Designing a minibinder for a DUF3775 domain-containing protein

Our target is a DUF3775 domain-containing protein from Burkholderiaceae.

Target sequence: MSLSTQLVNAIDALIATETSPQAHNSKIQILESLTDGELAYVMALALFGRADGAAGEGAKFQESLDDAFEHVKESGRDRTITYVAGKPLSTYLPAGLKRAGLS

Starting binder: GKPFKDELDAYDFVRTMLSEDFVKSAFNPENLKKYLELLAELPKEKALEILDAVKEEMIAGGNDDEERLKAFEIIRKIVEQ

Co-folded model of the target and the binder:
């Protein structure tokens, strides 16, 4: 699955948020701007980046993405946004991109 | 469904709730309710254990300013109820 320019920009902004005193509110605003699919993608990357793994494990990323789509469907948008905002995205998103072979 | 896949997942969540940026900019009744509803998916004793462990991390790291410790006490009392 490829990343749109808008999703790439959102991911970059989420990575940058931890350096700001208003970082949490910024994370929420960015996440609220995403479609459900984009939100699932961000969730999948964050969880993929938390786990130990070698760079270029893109085949395993599809499982993380499928789980994230199901989470959004079952839990709804607002609970998923709160859940994702509760992650250290500036650490997990870069690691997830590298592990998935997208950076 | 369950919001937390494992214990580390819950630790990350609590660290965010007690972070400087959350405490300074997001610590209000409406926002706090959303976060506490997710934390309530954990058994009470586990949530308290994690809260206490993160407080210890904050103190050891020199992140024990009055505002963050007050936030901790507020959250802990709500969870304990």
């Amino acid at each position: 699955m490829s990343l749109s320019t808008q999703l790439v920009n959102a991911i970059d902004a989420l990575i940058a948020t931890e350096t700001s005193p208003q970082a949490h509110n910024s994370k929420i605003q960015i996440l609220e701007s995403l479609t459900d699919g984009e939100l699932a993608y961000v969730m999948a990357l964050a969880l993929f980046g938390r786990a130990d793994g070698a760079a270029g494990e893109g085949a395993k990323f599809q499982e993380s993405l499928d789980d994230a789509f199901e989470h959004v469907k079952e839990s709804g948008r607002d609970r998923t946004i709160t859940y994702v905002a509760g992650k250290p995205l500036s650490t997990y998103l870069p690691a997830g991109l590298k592990r998935a072979g997208l950076s | 469904g369950k919001p937390f896949k494992d214990e580390l997942d819950a630790y990350d969540f609590v660290r965010t709730m007690l972070s400087e940026d959350f405490v300074k900019s997001a610590f209000n009744p409406e926002n706090l309710k959303k976060y506490l509803e997710l934390l309530a998916e954990l058994p009470k004793e586990k949530a308290l254990e994690i809260l206490d462990a993160v407080k210890e991390e904050m103190i050891a790291g020199g992140n024990d300013d009055e505002e963050r410790l007050k936030a901790f006490e507020i959250i802990r009392k709500i969870v304990e109820q």

Every structure and binding outcome here is a computer prediction, not a measurement.

The first trial makes two replacements in the binder, F13M and D21E. F13, in helix 1, rests against the target's T82 and G86, while D21, in helix 2, meets its A23 and H24, hydrogen-bonding to the H24 backbone. Predicted affinity is much higher, and this becomes the current lead. M13 only grazes G86, and E21 reaches P21 and A23. Elsewhere, binder D12 gains a salt bridge to K87, and binder S25 and Y35 gain hydrogen bonds to the target's backbone. The helices may be seating better, though we cannot credit either replacement alone.

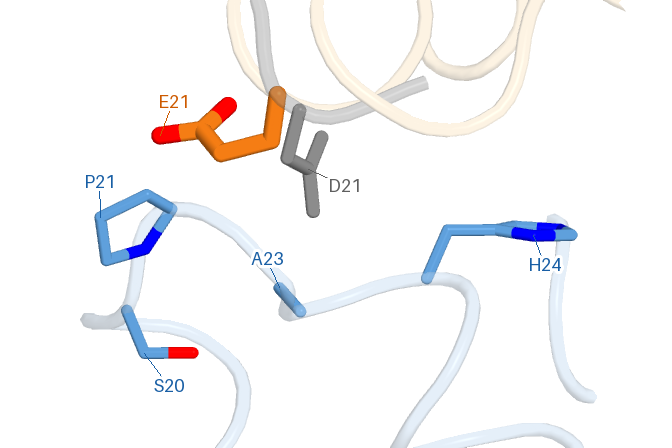
D21E near target P21, A23 and H24, with the old side chain gray, the new one orange and target residues blue. The close-ups each come from a single predicted structure, whose polar contacts are dashed; a bond that most other predictions lack is treated as absent in the text.

Next come F4W and Y35F. F4, in the opening loop, has no consistent contact; Y35, in helix 3, hydrogen-bonds to the target's H24 and the backbone of T82 and G86. The variant scores far below the current lead and cannot be placed reliably. Phenylalanine lacks the hydroxyl for those bonds, a plausible cause.

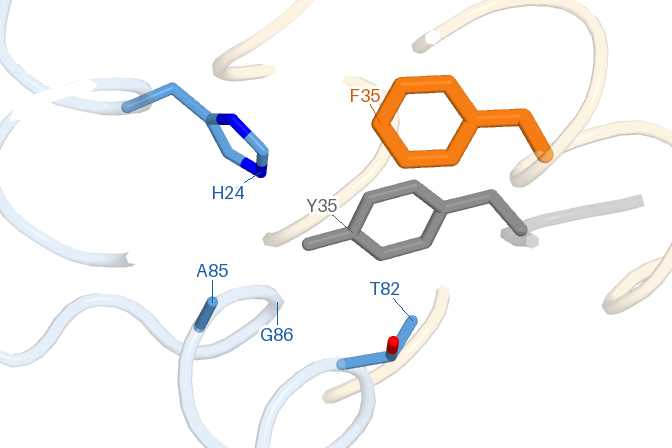
Y35F overlaid on the earlier pose, with target H24, T82 and G86.

The third trial pairs the loop replacement F4W with N31D, in helix 3, where N31 brushes the target's H24. Predicted affinity is much lower. W4 merely skims target Y83, D31 skims H24 and N25, and binder A26 loses H24. The added negative charge may unsettle this patch.

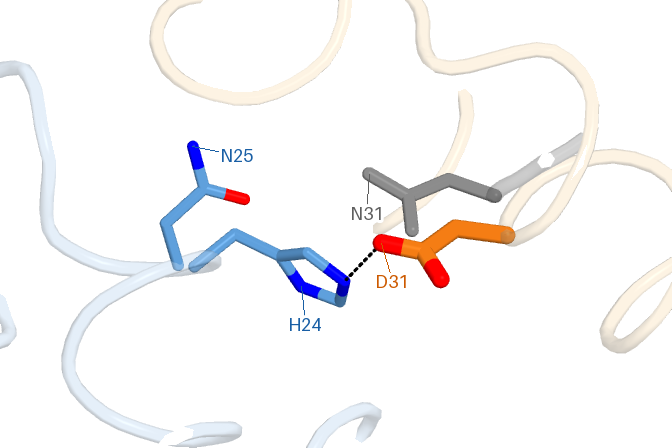
N31D beside target H24 and N25.

Now consider T16E and L38P. T16, in helix 1, hydrogen-bonds to the backbone of target G86; L38, in helix 3, lies against target T82 and Y83. This design falls far below the current lead, with no dependable binding arrangement. Proline tends to break helices, and glutamate may fit poorly so near the target's backbone.

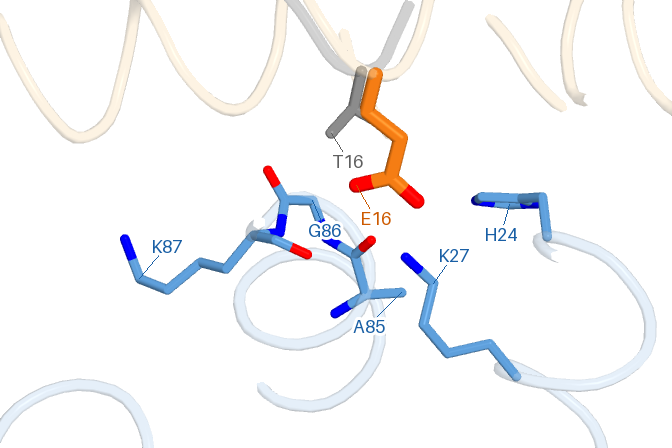
T16E overlaid on the earlier pose, with target A85, G86 and K87.

T16H and Y35R change both binder residues that hydrogen-bond to target G86. Predicted affinity is again much lower, and the binder's placement is uncertain. Histidine is bulkier than threonine and arginine trades a ring for a flexible, charged chain, so either could spoil a close fit.

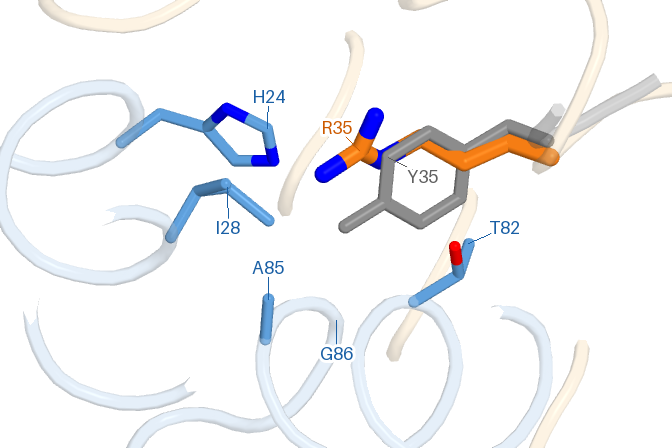
Y35R overlaid on the earlier pose, with target H24, T82 and G86.

With G1Y and E21H, we alter the binder's tip, which grazes target E74, and the glutamate lying against target P21 and A23. The pair scores far below the current lead. No trustworthy complex emerges, and such modest original contacts do not explain why.

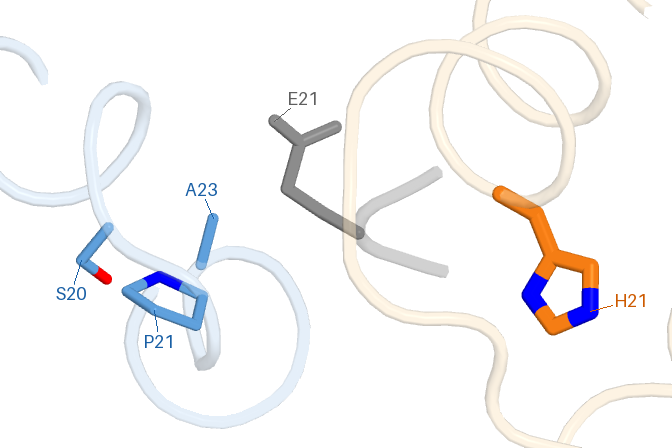
E21H overlaid on the earlier pose, with target S20, P21 and A23.

E21I and F22L both sit in helix 2, where E21 meets target P21 and A23, and F22 meets H24. Predicted affinity comes out much lower, without a settled position for the binder. Losing the acid or the aromatic ring might loosen this helix's hold.

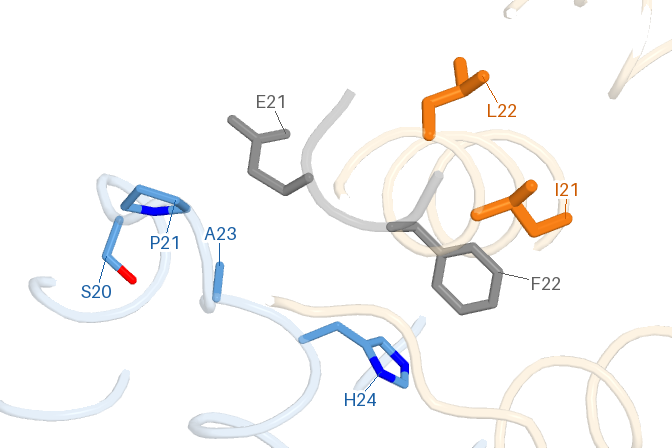
E21I and F22L overlaid on the earlier pose, with target P21, A23 and H24.

The eighth trial combines F4W and K5F in the opening loop. F4 has no stable partner, and K5 lightly touches target L47, D67 and Y83. Predicted affinity is higher, and we carry both forward in the current lead. W4 nestles against the target's M43, D67, E70 and H71, hydrogen-bonds to E74, and bonds through its backbone to Y83. F5 leans on Y83 too. Binder D12 gains a salt bridge to target R50 as binder D6 loses its own. Since F4W also appeared in two much weaker predictions, its value seems to depend on its companions; F5 may help position it.

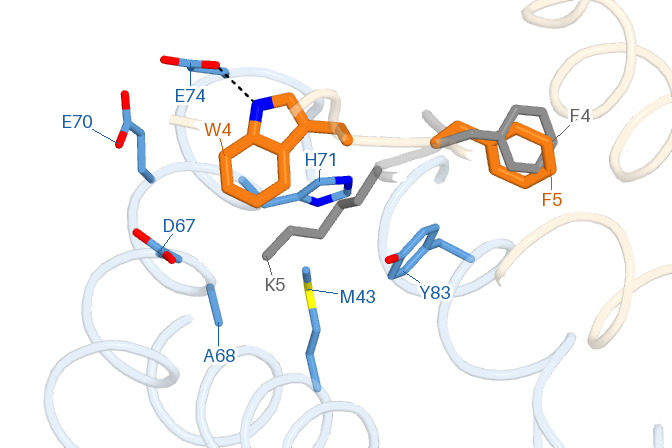
F4W and K5F among target M43, D67, E70, H71, E74 and Y83.

W4F and E21D restore two starting residues. W4 has the contacts just described, while E21 meets target P21, A23 and the H24 backbone, close to the like-charged E18. The variant scores about level with the current lead, which we keep. F4 retains only H71 and E74; D21 keeps A23 and the H24 bond and no longer crowds E18. Either both replacements are tolerated, or reduced repulsion offsets lost contact.

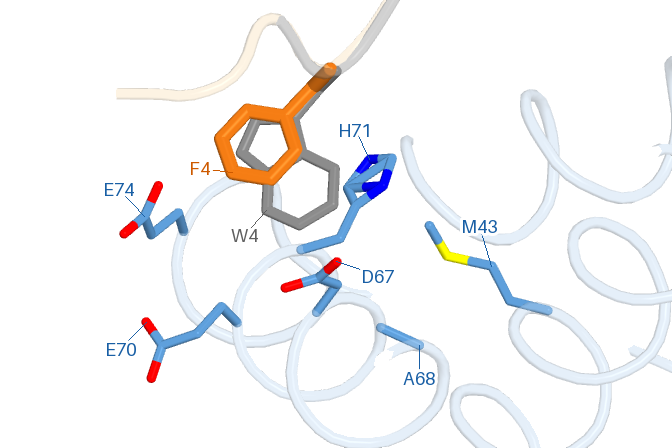
W4F among target M43, D67, E70, H71 and E74.

We turn to D12S and K34R. D12, in helix 1, forms salt bridges with target R50 and K87, touches P88 and hydrogen-bonds to Y92; K34, in helix 3, just brushes target T82. Predicted affinity is far lower, and no reliable complex forms. Neutral serine cannot make salt bridges, so D12S is the likelier cause.

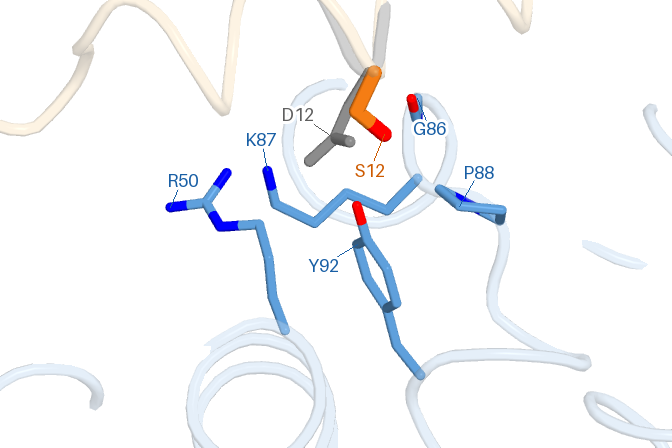
D12S overlaid on the earlier pose, with target R50, K87 and Y92.

D12G and L38A trim that same aspartate and the leucine against target T82 and Y83. The result scores far below the current lead, with its placement unresolved. Both polar and hydrophobic contacts are presumably lost, and glycine may also weaken the helix.

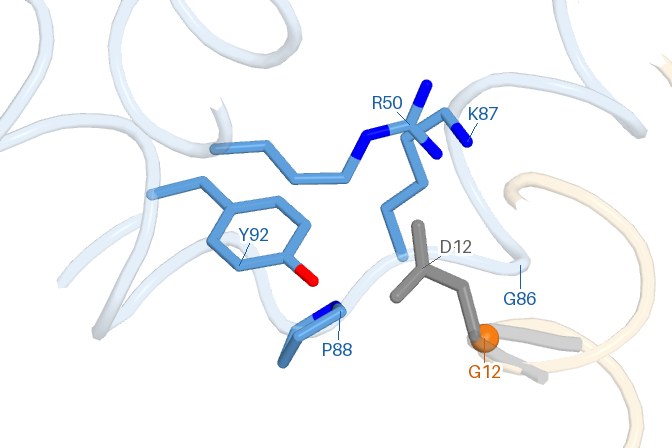
D12G overlaid on the earlier pose, with target R50, K87 and Y92.

In W4Q and L38E, polar side chains replace the tryptophan by target M43 and H71 and the leucine by target T82 and Y83. Predicted affinity is much lower. Q4 finds no lasting partner, while E38 forms a salt bridge with target R79. That bridge apparently cannot make up for the lost hydrophobic contact.

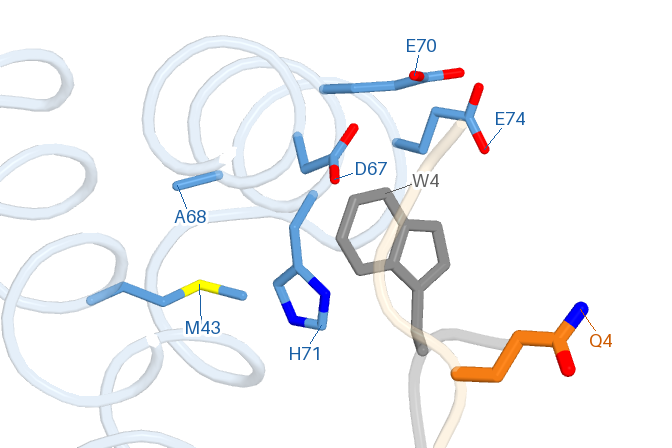
W4Q among target M43, D67, E70, H71 and E74.

The thirteenth trial takes W4H and D12W, changing the ring beside target H71 and the acid between target R50 and K87. It lands far below the current lead, with no convincing docking. Tryptophan at 12 is bulky and uncharged, probably a poor match for that basic site, though H4 may contribute.

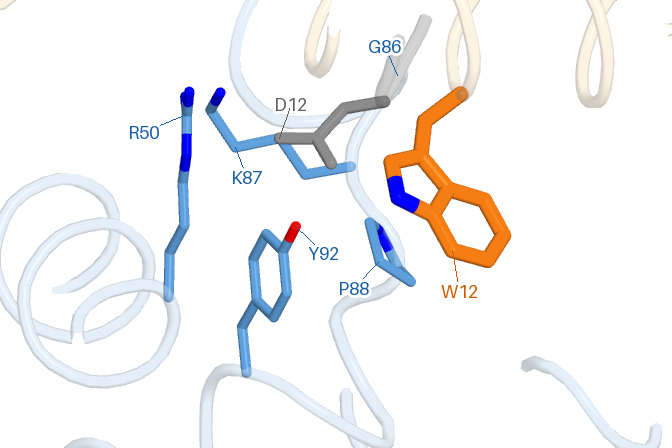
D12W with target R50, K87, P88 and Y92.

F5Y and F22M alter the rings resting on target Y83 and H24, respectively. Predicted affinity is far lower. Y5 still meets Y83, but M22 hardly reaches H24, and binder W4 loses target D67, E70 and E74. The added hydroxyl may shift the loop, or methionine may cover H24 too loosely.

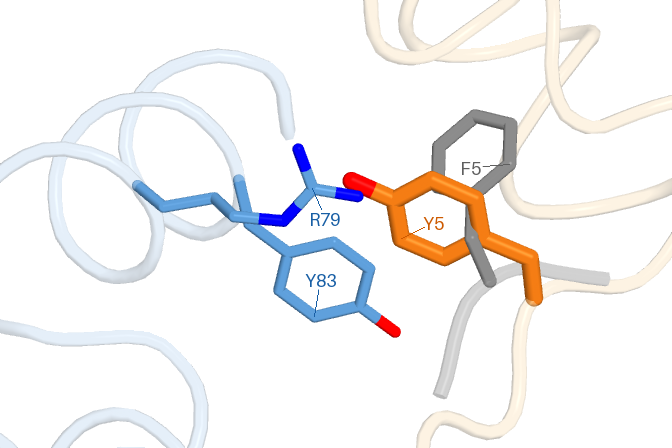
F5Y beside target R79 and Y83.

Next we try T16D and E21F, replacing residues that hydrogen-bond to the target's backbone at G86 and H24. The design scores far below the current lead and has no well-defined position. Aspartate lacks threonine's hydrogen-bond-donating hydroxyl, and phenylalanine's ring is nonpolar, so both bonds could be at risk.

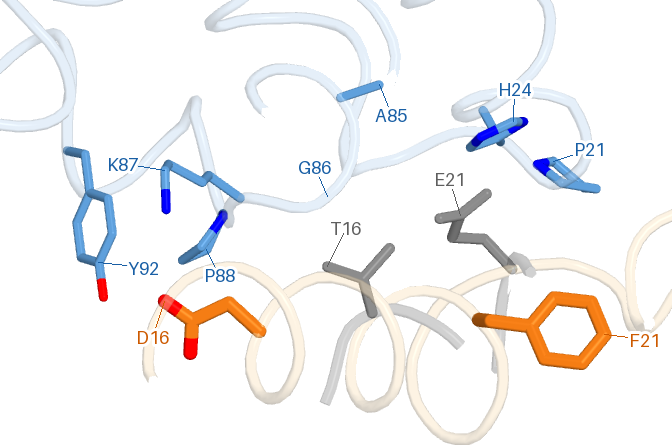
T16D and E21F overlaid on the earlier pose, with target P21, H24 and G86.

D12E and E21Y lengthen the acid bridging target R50 and K87 and put a ring beside target P21 and A23. Predicted affinity is much lower, and the complex is uncertain. Charge at 12 is preserved, so reach may matter too, although Y21 could equally be responsible.

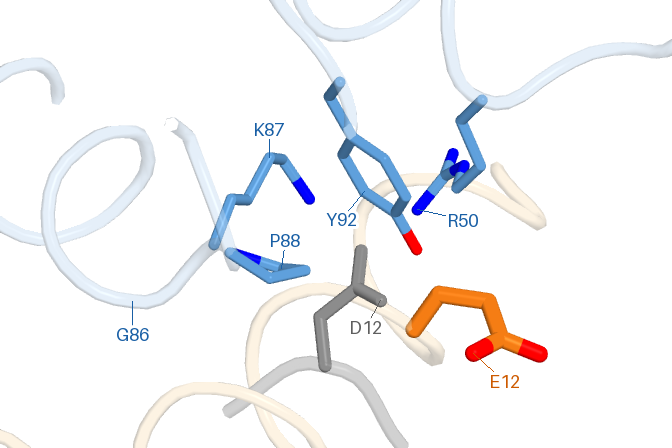
D12E overlaid on the earlier pose, with target R50, K87 and Y92.

The best design overall comes from the eighth trial and carries F4W, K5F, F13M and D21E. Its interface is confidently modelled, and its predicted affinity is much higher than the starting binder's.

Final binder: GKPWFDELDAYDMVRTMLSEEFVKSAFNPENLKKYLELLAELPKEKALEILDAVKEEMIAGGNDDEERLKAFEIIRKIVEQ

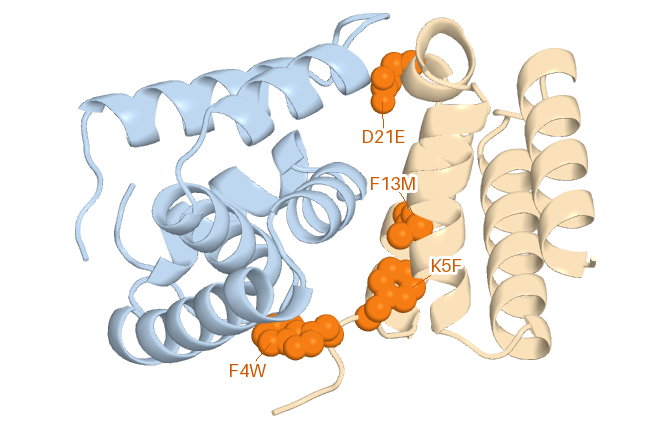
The final complex, with the target pale blue, the binder pale orange and side chains that differ from the start as orange spheres.

So what does this target want? The predictions favor aspartates at binder positions 9 and 12, facing target R50 and K87, and hydroxyl-bearing T16 and Y35 near target G86 and H24. They favor aromatic rings at 4 and 5, against target H71 and Y83, with either tryptophan or phenylalanine at 4. Phenylalanine at 22 covers target H24, leucine at 38 covers T82 and Y83, and methionine at 13 goes with an acid at 21, either glutamate or aspartate.

The predictions disfavor removing or enlarging D12, replacing T16 or Y35, putting rings or isoleucine at 21, adding an acid at 31, and making 38 small, charged or proline. Because every trial changed two residues, each single-position preference remains an inference.